The target is an EGF-like domain-containing protein from Bacteroidota, or possibly one domain of it: MRNQMKTFLLTAMGVFALFSTLTITSCSEDKCKTTVCAYGGVCNDDGSCTCPTGYEGERCETVTRSKFKGTWSVTEDGTASSPAQYAVSVEDGGSIDEVKIRNFNNLFNKEVIAKVKGDTIHIPLTTIEVGEDTKTIEGKGYVVPEAFYGLHGKLVVNYRVVSGDGSVNDYGFGGGTNSSIWVK

The binder is a nanobody, numbered sequentially along its chain, which starts as: EVQLVESGGGLVQAGGSLRLFCAASGFTVSDYIMSWLRQAPGKRREWVALIFPDGQILYADSVKDRFTISRDNAKNTVSLQMNSLKPEDTAIYFCARQVPHSGQGVSSLNIYWGQGTQVTVSS

This is the structural model for those sequences.
Amino acid sequence: MRNQMKTFLLTAMGVFALFSTLTITSCSEDKCKTTVCAYGGVCNDDGSCTCPTGYEGERCETVTRSKFKGTWSVTEDGTASSPAQYAVSVEDGGSIDEVKIRNFNNLFNKEVIAKVKGDTIHIPLTTIEVGEDTKTIEGKGYVVPEAFYGLHGKLVVNYRVVSGDGSVNDYGFGGGTNSSIWVK
Amino acid sequence: EVQLVESGGGLVQAGGSLRLFCAASGFTVSDYIMSWLRQAPGKRREWVALIFPDGQILYADSVKDRFTISRDNAKNTVSLQMNSLKPEDTAIYFCARQVPHSGQGVSSLNIYWGQGTQVTVSS
């Protein structure tokens, strides 16, 4: 009885010490054993996640375009137009990193496609027909991080519109202070 | 007084080249959006190339890779090199200056252009 209890205690202490030694060595370099990156993100050696296109967050848990979506109240005053205030709708585009912007530049029934990455929305150089005119558009917008709370947000959108006659209406894209301001 | 004088137009065979020049006076070309416009018979005036104060350049799709806009700030001139010319390029070509912020709060845009120079491309 006494030898079995001593053998049991020594075996338990030895097994505990060996398991403790093994657990110490297993803690050295594998930070990804307990880290799950969402949406097929890749865990790096330091335990951080590399997210696929269209996803962000510490564990890739956030869809990047979600912060840009919704109905925005636009306030703007372009270099070749009167001050304007109107609404745009930012909706899902064809891919996870794309959005559609309906009523862009207050051009009723017109929409542009934009790409999103991080805190940036990019309107690639795009030509649209407006009646018998042709408008060439490009732009880049930025999140104002401190203005995002609940369902609210603010973007600073710099863009320009070239009409068929060559007139350029610029909203901060050329470095001016007259950016288009979008709030929701 | 603002003046823009276009030159360098003429008659050229299809596939040929021309270089247009715009001499500007009364302002500094590097301070403004400068452009080349064209107007073919029976069509509205359309832009073909723009150069911005910061040096960015845009081309209309119809002329991209064939035309080159450039600016010489020392001579206060804007040029349009036109290569691989097509009969569809036949037009009066105008040099234009756009005045940003003119009439702020007004929907009108002040564009100044010269008399134009004729380019005729024969087949």

On one side of the site, binder Ile33, Trp47, Phe52 and Leu58 cover target Leu125, Arg160, Val162 and Val168. The binder's CDR3 loop meets target Gly166 to Val168 and reaches a polar loop around target Thr79. The structures are predictions, and each mutation's effect is inferred from a computed assessment of the interface rather than measured.

The first candidate combines Q56D and G105Q, and is predicted to bind more weakly than the start. Binder Gln56 hydrogen-bonds to target Arg160, while binder Gly105 grazes the polar loop. Aspartate could in principle pair with arginine, but the candidate has no reliable pose in which to check this.

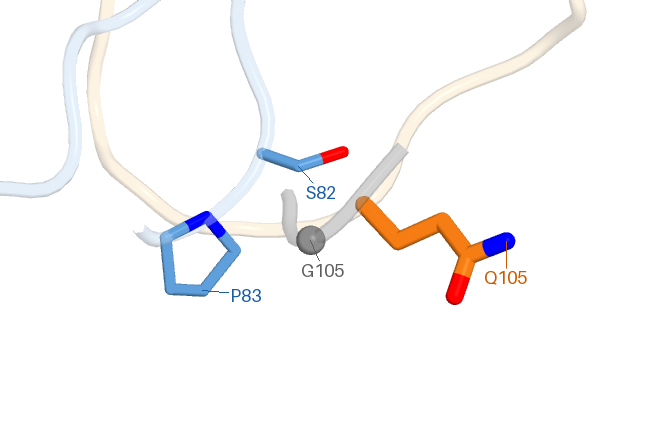
G105Q is overlaid on the earlier pose, with the old residue gray, the new one orange, and target Ser82 and Pro83 blue. In every panel, a dashed line is a polar contact in that particular model; the text goes by what most predictions agree on, which may be fewer bonds.

Together, L50V, H101R and I111Q greatly decrease predicted affinity. Binder Leu50 originally skims target Val162, while binder His101 and Ile111 rest on target Thr79 and Ser167, respectively. Shortening one nonpolar side chain and making another polar may loosen the fit, though the new contacts are uncertain.

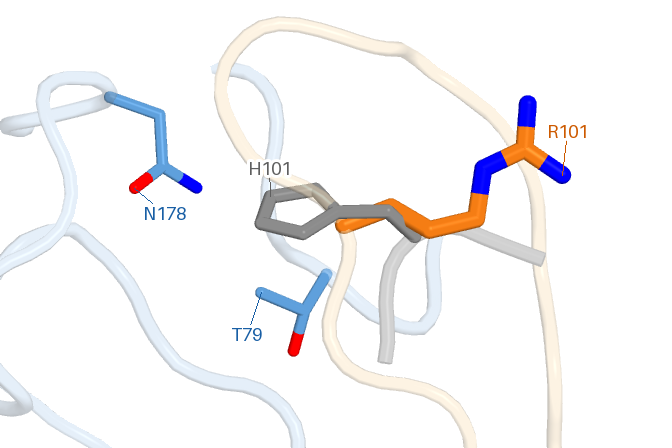
H101R is shown with target Thr79 and Asn178.

The Q98S, Q104G and S107P candidate is expected to bind much less strongly. Binder Gln98 hydrogen-bonds to the backbone of target Gly166 and Val168, whereas the other two positions only brush the polar loop. Serine may be too short for those bonds, and proline may constrain CDR3, but no dependable pose emerges.

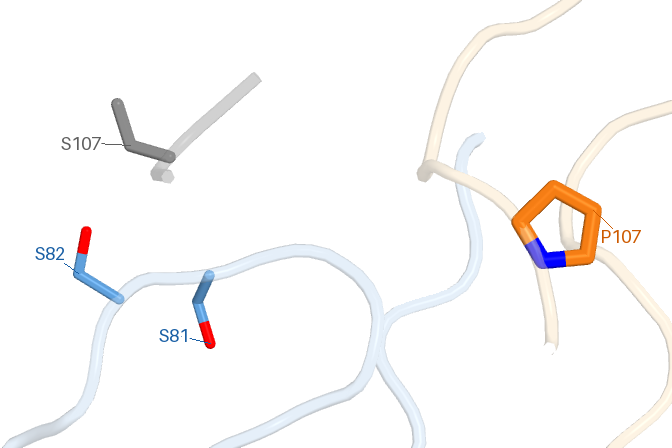
S107P is overlaid on the earlier pose beside target Ser81 and Ser82.

Combining Q98T, G105F and L109R makes predicted binding far weaker. Binder Leu109 originally lies against target Ser167, as does binder Gln98. Threonine keeps position 98 polar but lacks glutamine's amide, a possible reason why this candidate cannot be placed with confidence.

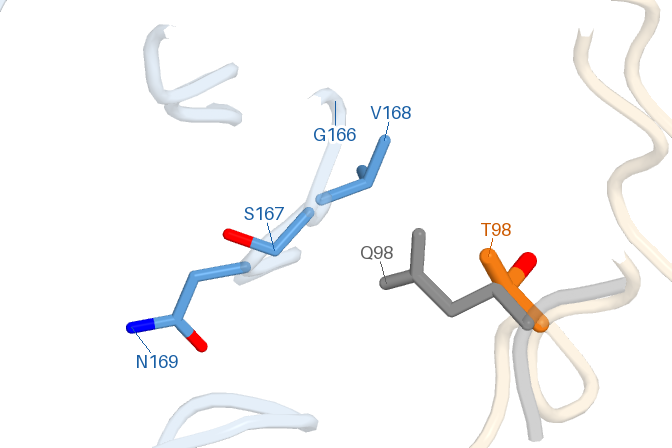
Q98T is overlaid on the earlier pose beside target Gly166 to Asn169.

With Q56V and I111T, the binder is expected to hold far more weakly than the start, still the best design so far. Valine's side chain cannot hydrogen-bond to target Arg160, and threonine offers target Ser167 less packing surface than isoleucine. With the pose unresolved, neither mutation can be singled out.

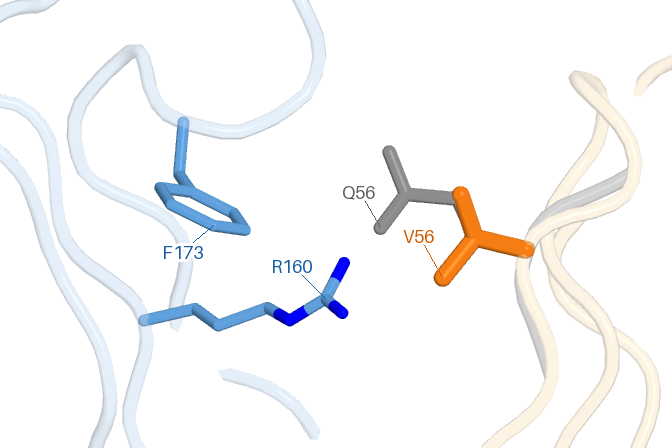
Q56V is overlaid on the earlier pose beside target Arg160 and Phe173.

Regrouping Q98S, S107P and L109R sharply lowers modelled affinity and leaves no trustworthy pose. Shortening binder Gln98 may again cost its bonds to the target backbone, though the accompanying mutations cloud that reading.

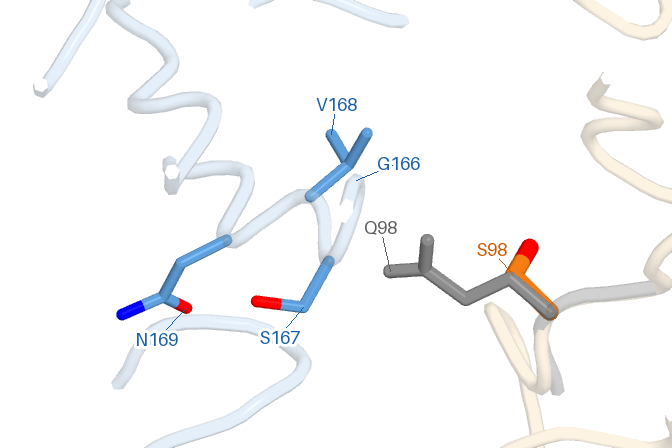
Q98S is overlaid on the earlier pose beside target Gly166 to Asn169.

The L50H, L58N and Q104Y candidate is predicted to bind much less strongly. Binder Leu58 originally rests on target Leu125, with binder Leu50 near target Val162 and Val168. Polar replacements may suit this greasy patch poorly, though neither they nor the tyrosine can be reliably located.

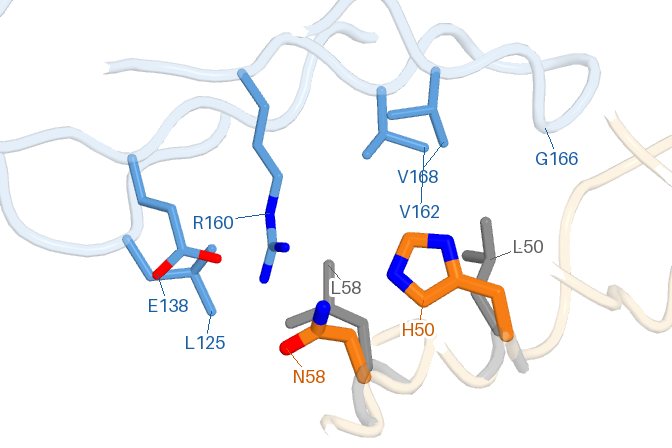
L58N and L50H are overlaid on the earlier pose beside target Leu125, Val162 and Val168.

Pairing Q98S with G105F makes computed binding far weaker. Besides shortening binder Gln98, it puts a bulky ring where glycine grazes target Asp77 and Ser81 to Pro83. Lost hydrogen bonds, crowding or reduced loop flexibility could each contribute, but the placement is too uncertain to tell.

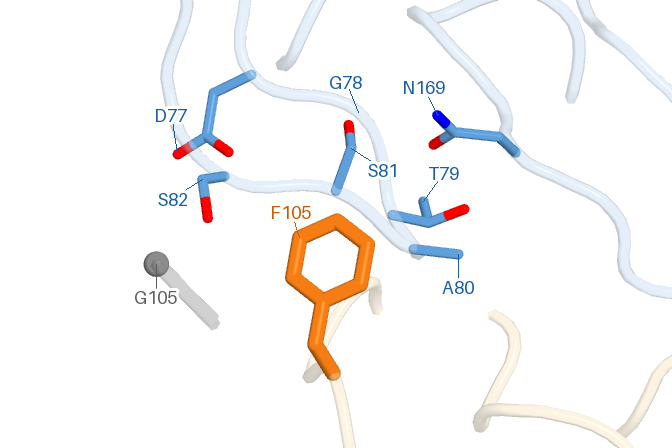
G105F is overlaid on the earlier pose beside target Asp77 to Ser82.

With I33K, Q56D and G105L, the binder is modelled as binding far more weakly than the best design so far. Binder Ile33 originally sits against target Val168, where burying a charged lysine could be costly. No clear pose is available to confirm this.

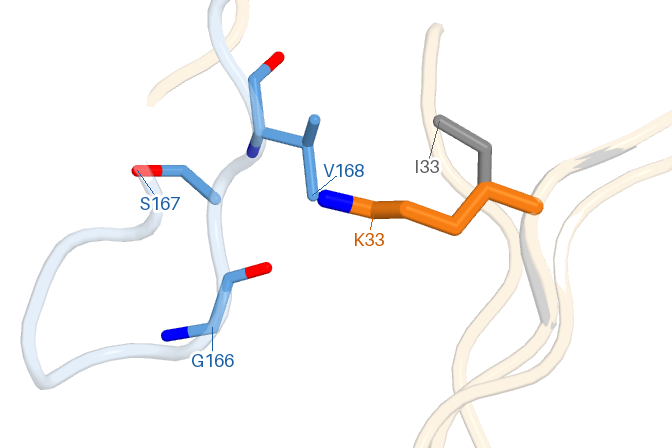
I33K is overlaid on the earlier pose beside target Gly166 to Val168.

Within CDR3, Q98R, H101F and I111F greatly decrease predicted affinity. All three enlarge side chains that already touch the target, at Thr79, Ser167 or Val168. Crowding and the loss of glutamine's amide are plausible causes, although the new arrangement is unresolved.

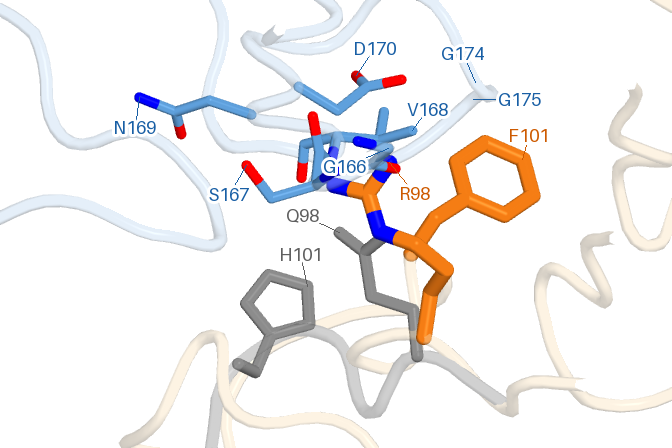
H101F and Q98R are overlaid on the earlier pose beside target Gly166 to Asp170.

The L58Y and H101Y candidate is expected to bind much less strongly. Tyrosines may be too bulky where leucine meets target Leu125 and histidine meets target Thr79, but without a credible pose the contacts cannot settle this.

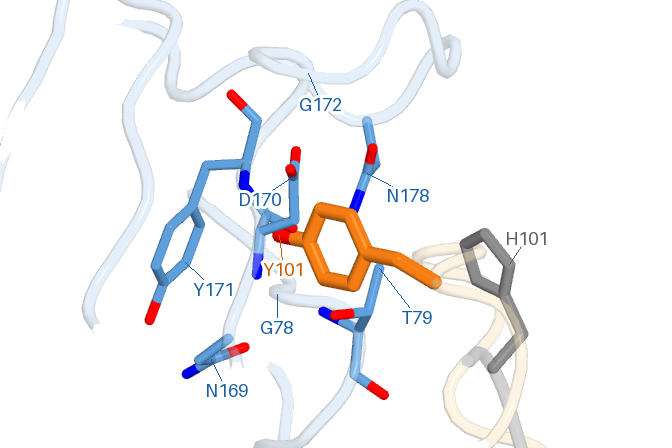
H101Y is overlaid on the earlier pose beside target Gly78, Thr79 and Asn169 to Gly172.

Q56S with L109R makes predicted binding stronger. Binder Ser56 only brushes target Arg160, giving up glutamine's hydrogen bond. Binder Arg109 loses leucine's contact with target Ser167 and finds no lasting partner, and binder Gln98 also stops resting on that serine. These losses do not explain the gain, but they suggest that L109R need not have caused the earlier setbacks. Both mutations are carried forward.

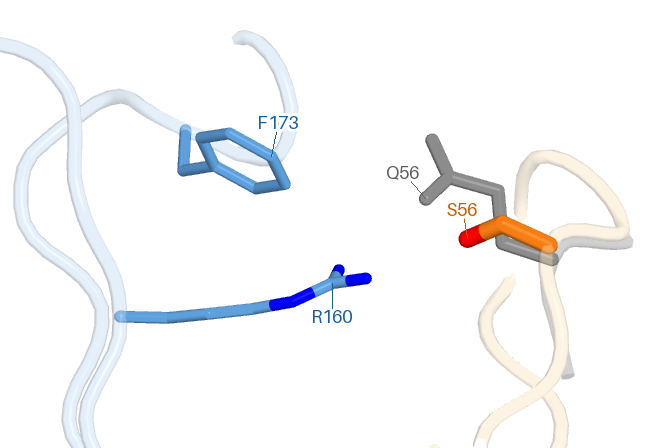
Q56S is shown with target Arg160 and Phe173.

Adding H101G, Q104G and S107K gives a candidate predicted to bind tighter than that double mutant. Where serine only skimmed target Ala80, binder Lys107 forms a salt bridge with target Asp77, hydrogen-bonds to the backbone of target Gly78 and Ser81, and lies against target Thr79. Binder Ser108 gains a backbone hydrogen bond with target Thr79 and contact with target Ala80, while binder Gln98 regains target Ser167.

The two glycines hardly touch the target but may let CDR3 settle against the polar loop. The lysine is an appealing explanation, though no candidate isolates it. All three mutations are kept.

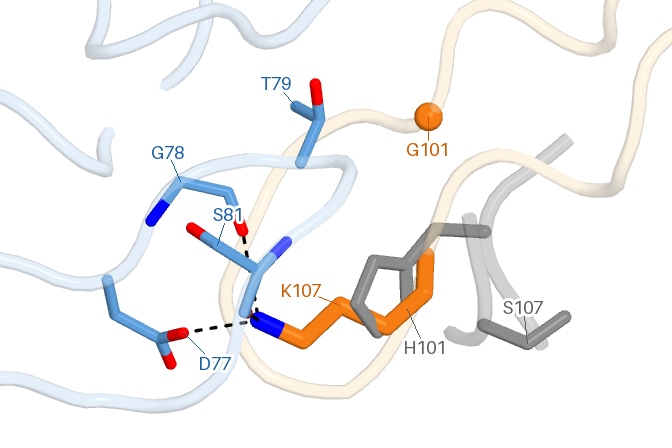
S107K and H101G are shown with target Asp77, Gly78, Thr79 and Ser81, with the old binder overlaid on the new pose.

On this background, L50I, P100Y and I111K greatly decrease modelled affinity. Leucine at binder position 50 now presses on target Val162, whereas isoleucine only grazes it. Binder Lys111 trades packing against target Gly166 and Ser167 for a hydrogen bond to the backbone of target Asp165. Binder Tyr100, replacing a proline that skimmed target Thr79, bonds to the backbone of target Gly174, and binder Ser108 loses target Ala80. The new hydrogen bonds apparently do not repay the lost packing.

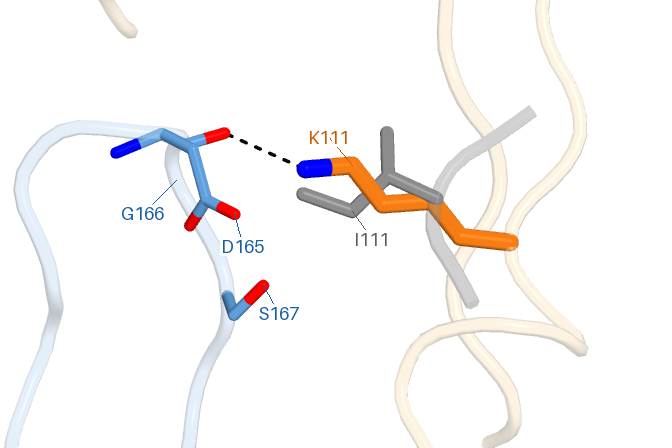
I111K is shown with target Asp165, Gly166 and Ser167.

The L50P and G104D candidate is predicted to bind far less strongly than the best design so far, and its pose is uncertain. Proline may remove the contact with target Val162 and distort the binder's backbone, while aspartate puts a like charge near target Asp77.

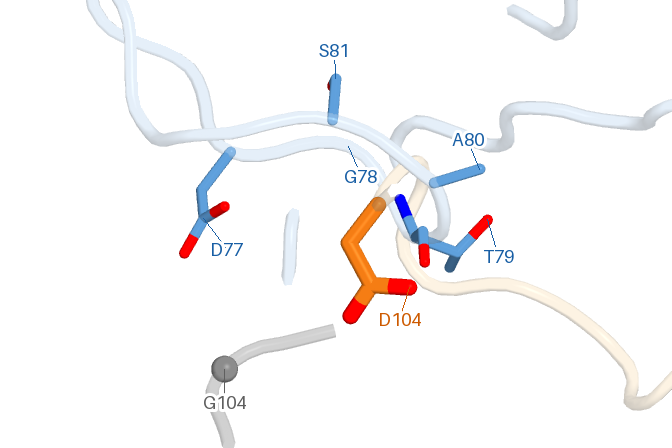
G104D is overlaid on the earlier pose beside target Asp77 to Ser81.

The best design overall carries Q56S, H101G, Q104G, S107K and L109R. It is predicted to bind far better than the start, with moderate confidence in its interface: EVQLVESGGGLVQAGGSLRLFCAASGFTVSDYIMSWLRQAPGKRREWVALIFPDGSILYADSVKDRFTISRDNAKNTVSLQMNSLKPEDTAIYFCARQVPGSGGGVKSRNIYWGQGTQVTVSS

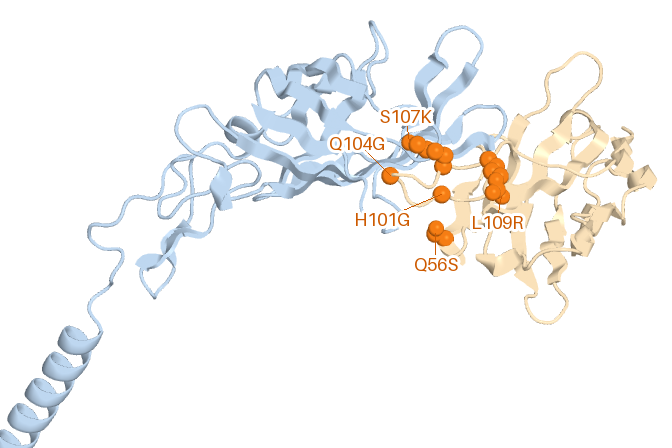
The final complex shows the target in pale blue, the binder in pale orange and the mutated side chains as orange spheres.

For this target, the predictions favor nonpolar and aromatic side chains at binder positions 33, 47, 50, 52 and 58, covering target Leu125, Val162 and Val168, with a backbone hydrogen bond from binder Trp47 to target Gly164. In CDR3, they favor glutamine at 98 to bond with the backbone of target Val168, isoleucine at 111 against target Gly166 and Ser167, and lysine at 107 facing target Asp77, accompanied by Ser108 and glycines at 101 and 104. A hydrogen bond from binder position 56 to target Arg160 appears dispensable. The predictions disfavor polar or charged residues over the nonpolar patch, replacing binder Leu50, Gln98 or Ile111, and adding bulk at binder positions 101 or 105, although each warning rests on mutations made in combination.